User: Here are the target, a YlxP-like protein from Actinomycetota, and a nanobody binder.

Target: MFCTIRLELELPYASSLKDKRQTLRSLKDRLRRRNVSVAECDNHDFWQRATLELAVAAVSRGAAEEKREEVRRMLLNYEELAILEWYEEFVKL

Starting binder: QVQLVESGGGLVQAGGSLRLSCAASGSISRFNLMGWYRQAPGKQREVVATSYLGGRTKYADSVKGRFTISRDNDKNTVDLQMNNLKPEDTADYYCRASDLIRPGSSDAYWGQGTQVTVSS

Predicted structure:
């Protein structure tokens, strides 16, 4: 069972590409420590925007939902970014 | 759906003060971020101040010490107190709210804007 999440993020206070990289590196490291696969999409020209693709593997739908909620709580406490969009899908392989 | 309506804009002399208010049509307690953004003619929209769930606030460097953002969850309002205004603060000011909603949701809501003009 997988939960996939596409996040559209705003980084309101980023004033440079360096600021964006620092914020996203911190977020990606925290996600990876929680066993969340994360990839950044580089199709934004504006350093105050980012797109992340997340994937969580779990033994059941319930375990996947718990991990999804962990990710949501973590992002709600992340003060340097705001979530613009959250698209999720639960997939059996 | 939530509608955001700004008020309090106008013409003010440099050194003066204005208070902007953003009224929401529904509860604001669910939004992890509410804030004020501004756009001067010919420039990109920029953040001015943000208020996070839990009471944390953040400000653009250009307004620190002069502007104060506040939420009132009972009135469903987010206000921006602007003191010691400068001509460079002249812009359209927009209220914004965002939250996390399950699939297919957009959590970014914008007001229509209120104009602030600061004369020298």
């Amino acid at each position: 069972m997988f939960c996939t999440i596409r996040l559209e993020l705003e980084l309101p206070y980023a004033s440079s590409l360096k600021d964006k990289r620092q914020t996203l590196r911190s977020l990606k490291d925290r996600l990876r420590r929680r066993n969340v696969s994360v990839a950044e999409c580089d199709n934004h020209d504006f350093w105050q925007r980012a797109t992340l693709e997340l994937a969580v593997a779990a033994v059941s739908r319930g375990a996947a939902e718990e991990k999804r909620e962990e990710v949501r709580r973590m992002l709600l406490n992340y003060e340097e970014l705001a979530i613009l969009e959250w698209y999720e899908e639960f997939v059996k392989l | 759906q939530v509608q955001l309506v700004e008020s309090g804009g106008g013409l003010v002399q440099a050194g003066g003060s204005l208070r902007l208010s953003c009224a929401a049509s529904g509860s604001i307690s669910r939004f992890n971020l509410m804030g004020w953004y501004r756009q001067a003619p010919g420039k990109q929209r920029e953040v001015v101040a943000t208020s996070y769930l839990g009471g944390r606030t953040k400000y653009a460097d250009s307004v620190k010490g002069r502007f104060t953002i506040s939420r009132d969850n009972d009135k469903n309002t987010v206000d921006l107190q602007m003191n010691n205004l400068k001509p460079e603060d002249t812009a359209d000011y927009y209220c914004r709210a965002s939250d996390l909603i399950r699939p297919g949701s957009s959590d970014a809501y914008w007001g229509q804007g209120t104009q602030v003009t600061v004369s020298s």

Where is the site?

Advisor: It spans target helix residues Arg72, Leu76 and Asn77, the loop from Tyr78 to Leu81 and the strand from Ala82 to Glu88, plus Glu10, Pro12 and Tyr13. All structures and outcomes here are computed predictions, unconfirmed by experiment. Numbering is sequential along each chain, with no antibody scheme. Each step is compared with the parent sequence, the best design so far.

User: What does p.Asn32Tyr do in the binder's CDR1 loop?

Advisor: It comes out ahead in the prediction and enters the parent sequence. The starting binder has no reliable placement, whereas Tyr32 rests against target Leu76 and hydrogen-bonds to the Ile83 backbone. A ring tipped with a hydroxyl plausibly suits this mix of nonpolar side chain and polar backbone.

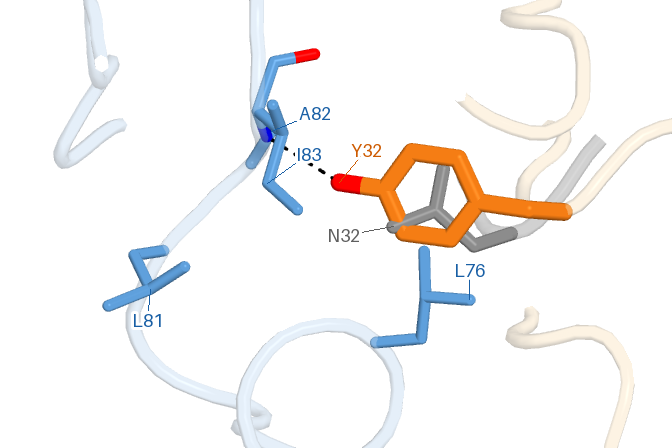
The swap p.Asn32Tyr, old side chain gray and new orange, with target Leu76 and Ile83 in blue. Dashes in these pictures mark polar contacts in a single prediction; the discussion ignores those that don't recur across predictions.

User: And p.Tyr52Leu in CDR2, with p.Ile101Pro, p.Pro103His and p.Ser105Arg in CDR3?

Advisor: The prediction puts this step far ahead, and all four swaps carry forward. Leu52 gives up tyrosine's hydrogen bond to the target's Glu79 backbone but lies along Asn77, Tyr78 and Glu79. Pro101 keeps a backbone bond to target Arg72 and contact with Ile83, trading Trp86 for Leu76. His103 adds contact with target Tyr87 and a bond to the Glu88 backbone, while positively charged Arg105 forms a salt bridge with Glu85. No single swap can take the credit.

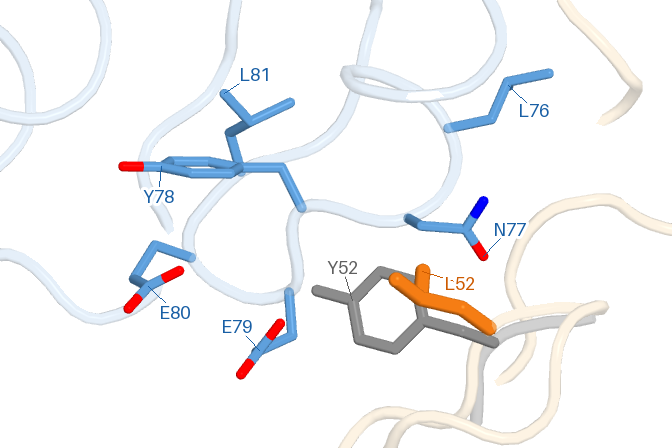
The swap p.Tyr52Leu beside target Asn77, Tyr78 and Glu79.

User: How does p.Tyr32Ile fare?

Advisor: It comes out far behind, so Tyr32 stays. Isoleucine still meets target Leu76 but loses Ala82, Ile83 and the hydrogen bond. Being hydrophobic is apparently not enough here.

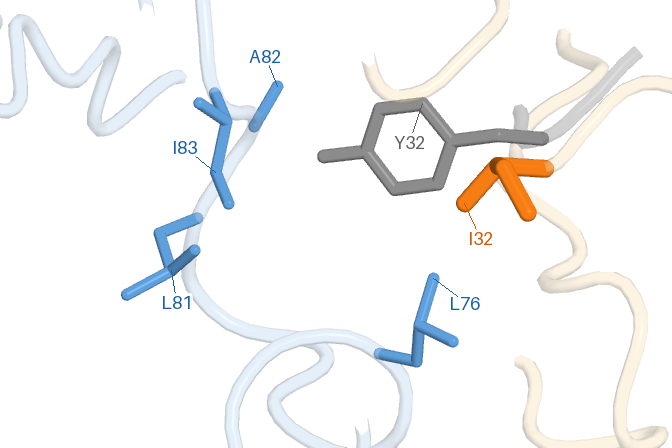
The swap p.Tyr32Ile with target Leu76, Ala82 and Ile83.

User: What about p.Arg96Glu, at the base of CDR3?

Advisor: This falls far behind in the prediction and is dropped. Arg96 forms a salt bridge with target Glu10, while the variant cannot be placed with confidence. The likely cause is that attraction gives way to repulsion between two negative charges.

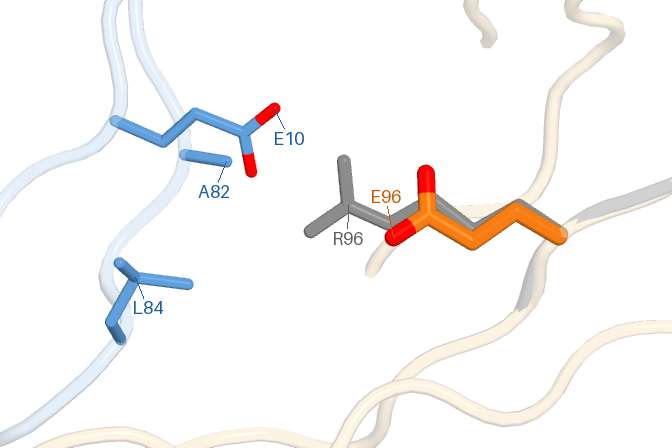
The p.Arg96Glu variant overlaid on the parent's pose, with target Glu10, Ala82 and Leu84.

User: Suppose p.Arg30Lys, p.Tyr32His, p.Pro101Ile and p.His103Pro come together?

Advisor: They come out far behind, and none is kept. His32 holds only target Leu76, Ile101 has no lasting contact, and Pro103 touches target Glu88 without the hydrogen bond or Tyr87. Binder position 30 makes no stable contact either way. With several contacts weakening at once, the blame cannot be divided.

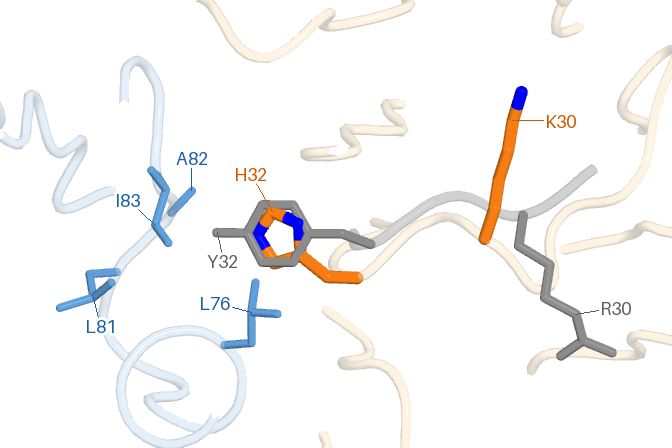
The swaps p.Tyr32His and p.Arg30Lys, with target Leu76 and Ile83.

User: What happens with p.Leu52Phe?

Advisor: It lands behind the parent sequence, which keeps Leu52. Phenylalanine retains target Glu79 but loses Asn77 and Tyr78, and binder Pro101 comes off target Leu76. Like the original tyrosine, this flat ring may fit the loop less well than leucine does.

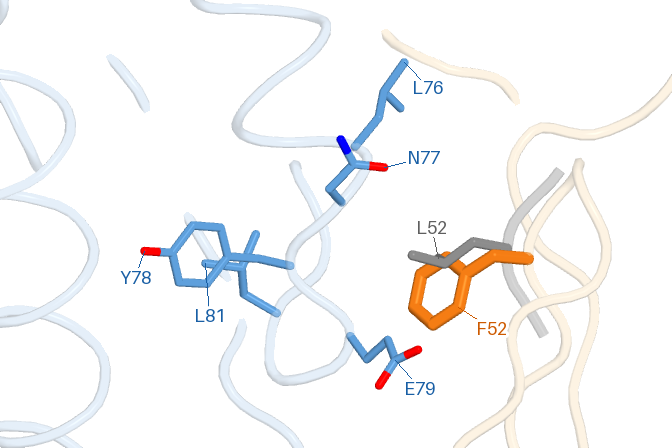
The swap p.Leu52Phe beside target Asn77, Tyr78 and Glu79.

User: And p.Tyr59Arg in CDR2, with p.Pro101Gly, p.Arg102His and p.Gly104Asn?

Advisor: The group comes out behind and is set aside. Gly101 merely grazes target Arg72, without proline's nonpolar contacts, and binder His103 loses target Tyr87 and its bond to Glu88. Asn104 preserves the backbone pairing with target Trp86, while binder positions 59 and 102 have little contact before or after. Glycine's flexibility may loosen CDR3, though it is not tested alone.

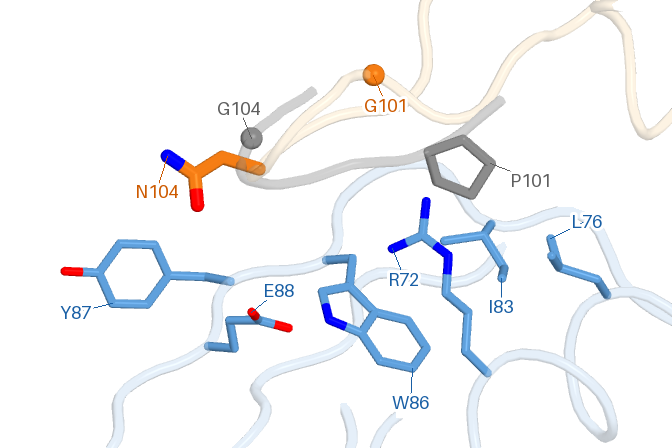
The swaps p.Gly104Asn and p.Pro101Gly with target Arg72, Ile83 and Trp86.

User: What of p.Leu52Phe, p.Tyr59Trp, p.Arg105Gln and p.Ser106Gly?

Advisor: In the prediction they finish far behind, leaving the parent sequence unchanged. Phe52 again meets only target Glu79, and Trp59 only skims Tyr13. Neutral Gln105 replaces the salt bridge to target Glu85 with a hydrogen bond. Gly106 keeps its backbone bond to target Leu84 but has no side chain to rest there. The drop exceeds that of Phe52 alone, suggesting the other swaps add a cost.

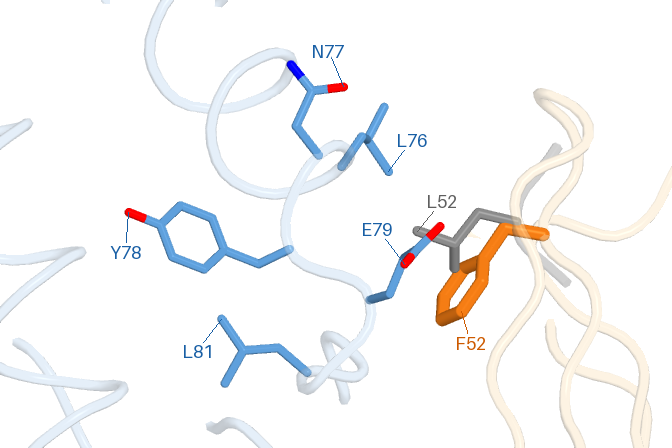
The swap p.Leu52Phe with target Leu76 through Glu79.

User: How about p.Tyr32Asn, p.Leu52Tyr, p.Lys58Asn and p.Ser106Asn?

Advisor: This step comes out far behind and is discarded. No dependable pose emerges, so the new contacts cannot be read. It reverses two accepted swaps and removes CDR2's Lys58, whose long side chain lies against target Tyr13 and the acidic Glu79 and Glu80. Any of the four could contribute.

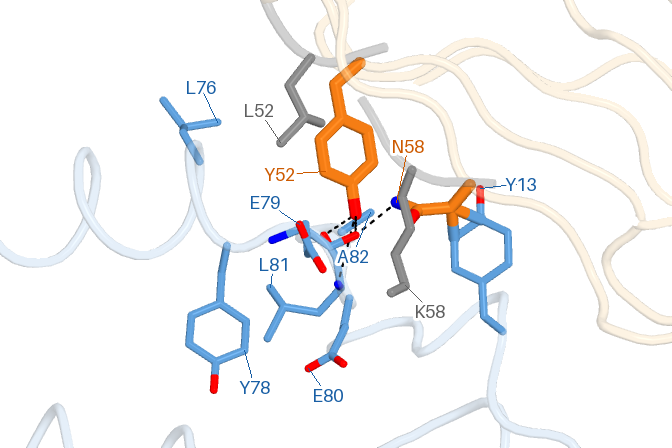
The swaps p.Leu52Tyr and p.Lys58Asn with target Tyr13, Glu79 and Glu80.

User: What does p.Gly54Thr do in CDR2?

Advisor: It comes out about level, and Gly54 remains. Glycine hardly reaches target Asn77, whereas threonine sits against it and forms a hydrogen bond. The contacts do not explain why this brings no gain.

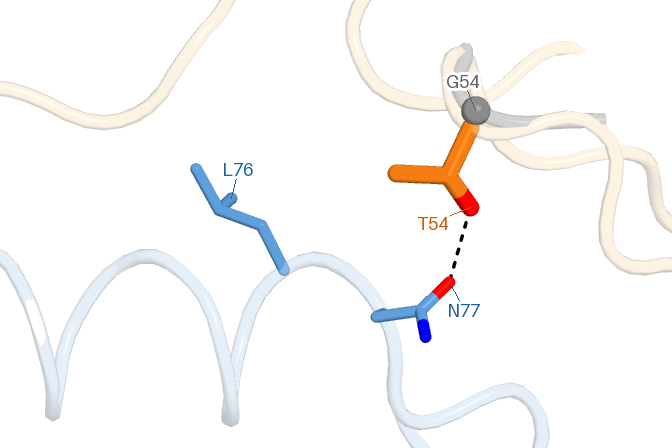
The swap p.Gly54Thr beside target Leu76 and Asn77.

User: And p.Pro101Ser, p.Arg102Ser, p.His103Pro and p.Ser106Val, all in CDR3?

Advisor: The prediction places them behind, so the set is dropped. Binder positions 101 to 103 make no persistent contact, giving up hydrogen bonds to target Arg72 and Glu88. Val106 touches target Ile83 but lacks serine's backbone bond to Leu84. Much of the loop seems to disengage, with no single cause isolated.

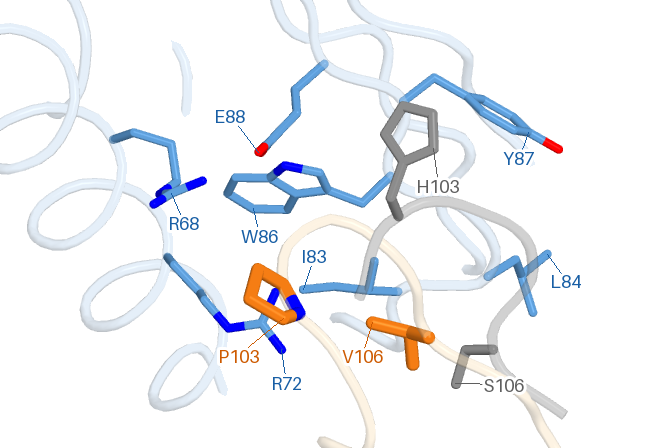
The swaps p.Ser106Val and p.His103Pro with target Ile83, Leu84 and Glu88.

User: What follows from p.Tyr59Pro?

Advisor: It comes out behind, and Tyr59 stays. Both residues only brush target Tyr13, but contacts vanish elsewhere: binder Tyr32 with target Ile83, Leu52 with Asn77, and Lys58 with Glu80. Proline's constrained backbone may shift its neighbours.

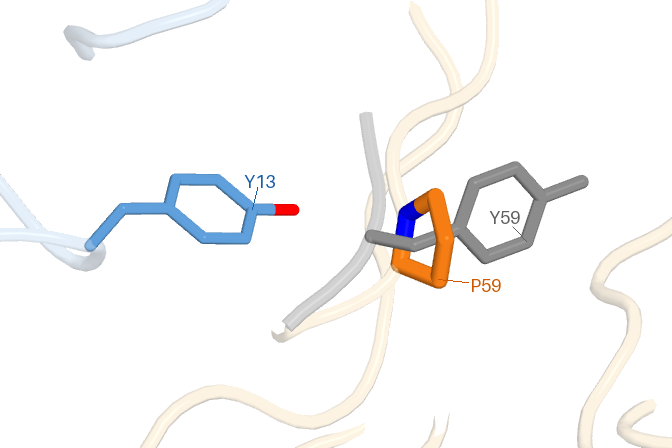
The swap p.Tyr59Pro near target Tyr13.

User: How do p.Leu33Arg in CDR1, p.Leu52Ile, p.Gly54Ala and p.His103Leu fare together?

Advisor: They end up behind in the prediction and are not retained. Arg33 gains hydrogen bonds to the target backbone at Tyr78, Glu79 and Leu81, while Ala54 scarcely meets Asn77. However, Ile52 loses target Tyr78, nonpolar Leu103 loses the bond to Glu88, and binder Tyr32 no longer rests on target Ala82 and Ile83. Those losses appear to outweigh the new bonds.

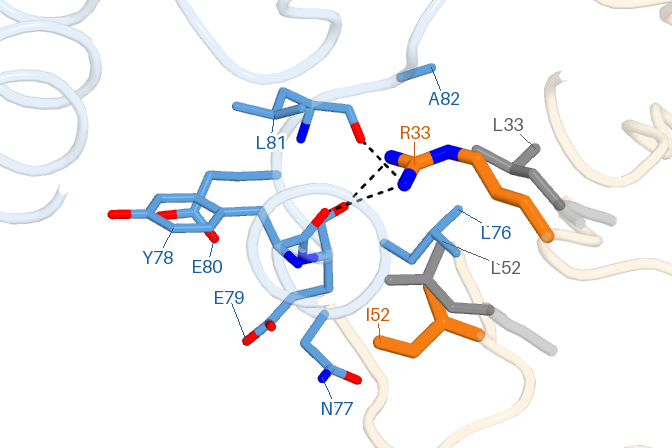
The swaps p.Leu52Ile and p.Leu33Arg with target Tyr78, Glu79 and Leu81.

User: And p.Tyr32Val?

Advisor: Valine comes out far behind, so tyrosine is kept. Like isoleucine, it touches only target Leu76. Both lack tyrosine's reach and hydroxyl, which probably matter for engaging Ile83.

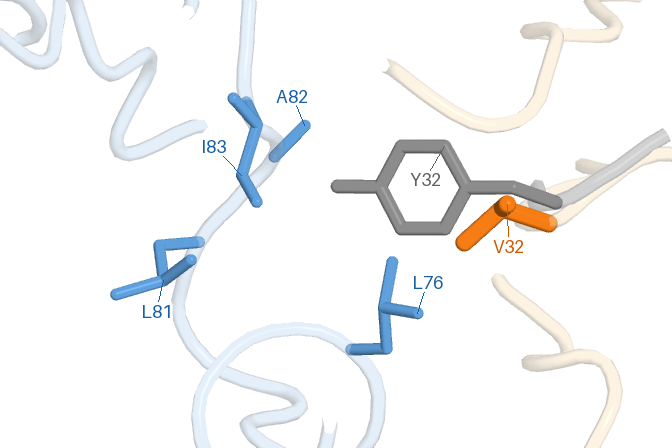
The swap p.Tyr32Val with target Leu76, Ala82 and Ile83.

User: What does p.Ser106Pro do?

Advisor: It falls far behind in the prediction and is rejected. Serine pairs backbone to backbone with target Leu84, while proline only skims Leu84 and Glu85. Proline has no amide hydrogen to donate and fits strands poorly, which likely breaks the pairing.

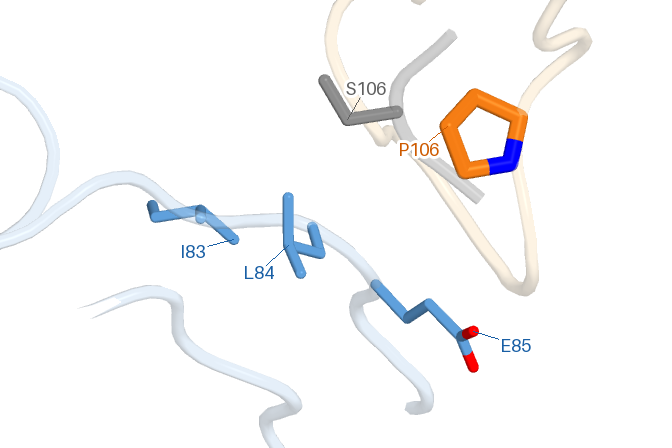
The swap p.Ser106Pro beside target Ile83, Leu84 and Glu85.

User: What does p.Ser106Val do alone?

Advisor: It comes out ahead and joins the parent sequence. Valine keeps serine's backbone bond and contact with target Leu84 and adds Ile83. Its branched, nonpolar side chain favors strands and plausibly suits these hydrophobic neighbours. Elsewhere, binder Pro101 gains target Trp86, and binder Leu33 replaces Tyr32 against target Ala82. The earlier group containing this swap hid its benefit.

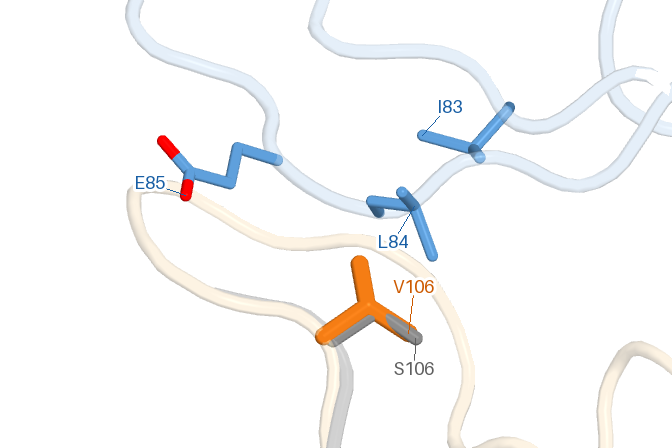
The swap p.Ser106Val beside target Ile83, Leu84 and Glu85.

User: And p.Arg102Ser alone?

Advisor: The prediction is roughly level, and Arg102 stays. Arginine only grazes target Trp86, as serine does Arg72 and Trp86, so this side chain seems to contribute little.

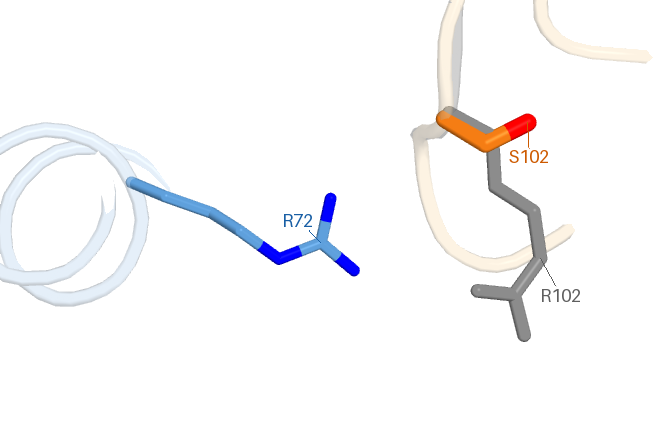
The swap p.Arg102Ser near target Arg72.

User: What about p.Asp107Glu in CDR3?

Advisor: It comes out about even with the parent sequence, which keeps Asp107. The charge is unchanged, and neither side chain makes lasting contact with the target.

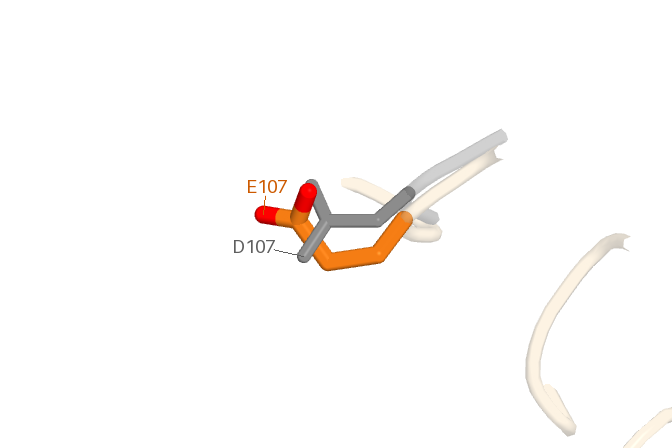
The swap p.Asp107Glu, with no target residue close enough to draw.

User: How about p.Tyr32Phe, p.Leu52Ile, p.His103Val and p.Arg105Lys?

Advisor: Together they come out far behind and are dropped. The variant has no trustworthy placement. Phe32 and Val103 lack the groups that hydrogen-bond to the target backbone at Ile83 and Glu88, a possible cause that this step cannot isolate. Ile52 changes the branching beside target Asn77 and Glu79, while Lys105 replaces an arginine that by now only brushes the strand.

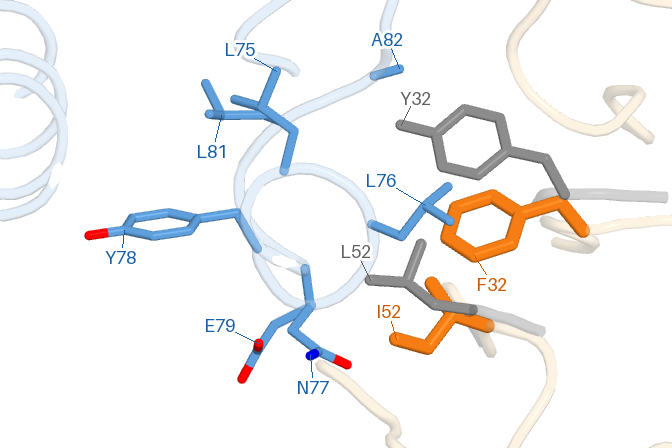
The swaps p.Tyr32Phe and p.Leu52Ile with target Leu76, Asn77 and Glu79.

User: Which design is best overall?

Advisor: The one carrying p.Asn32Tyr, p.Tyr52Leu, p.Ile101Pro, p.Pro103His, p.Ser105Arg and p.Ser106Val. It comes out far ahead of the start, with a confidently predicted interface.

Final binder: QVQLVESGGGLVQAGGSLRLSCAASGSISRFYLMGWYRQAPGKQREVVATSLLGGRTKYADSVKGRFTISRDNDKNTVDLQMNNLKPEDTADYYCRASDLPRHGRVDAYWGQGTQVTVSS

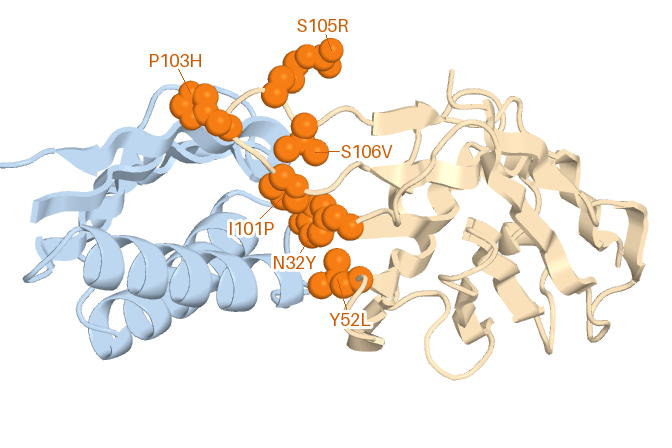
The whole final complex, target pale blue and binder pale orange, with side chains that differ from the start as orange spheres.

User: What does this target want from a binder?

Advisor: The predictions favor hydrogen bonds along the target's Ile83 to Glu88 backbone, flanked by nonpolar contact. Single swaps support binder Tyr32 spanning target Leu76 and Ile83, aliphatic Leu52 beside Asn77 and Glu79, positive Arg96 facing Glu10, and strand-friendly Val106 pairing with Leu84.

Rigid Pro101 and hydrogen-bonding His103 in the binder are supported only by grouped swaps. In the final model, binder Gly104 also pairs with the target's Trp86 backbone, binder Val47, Thr50 and Lys58 meet target Tyr13, and binder Arg56 and Lys58 form salt bridges with target Glu79 and Glu80, respectively.

The predictions disfavor aliphatic side chains at binder position 32, phenylalanine at 52, negative charge at 96, and proline at 59 or 106. The single swaps at 54, 102 and 107 make little difference.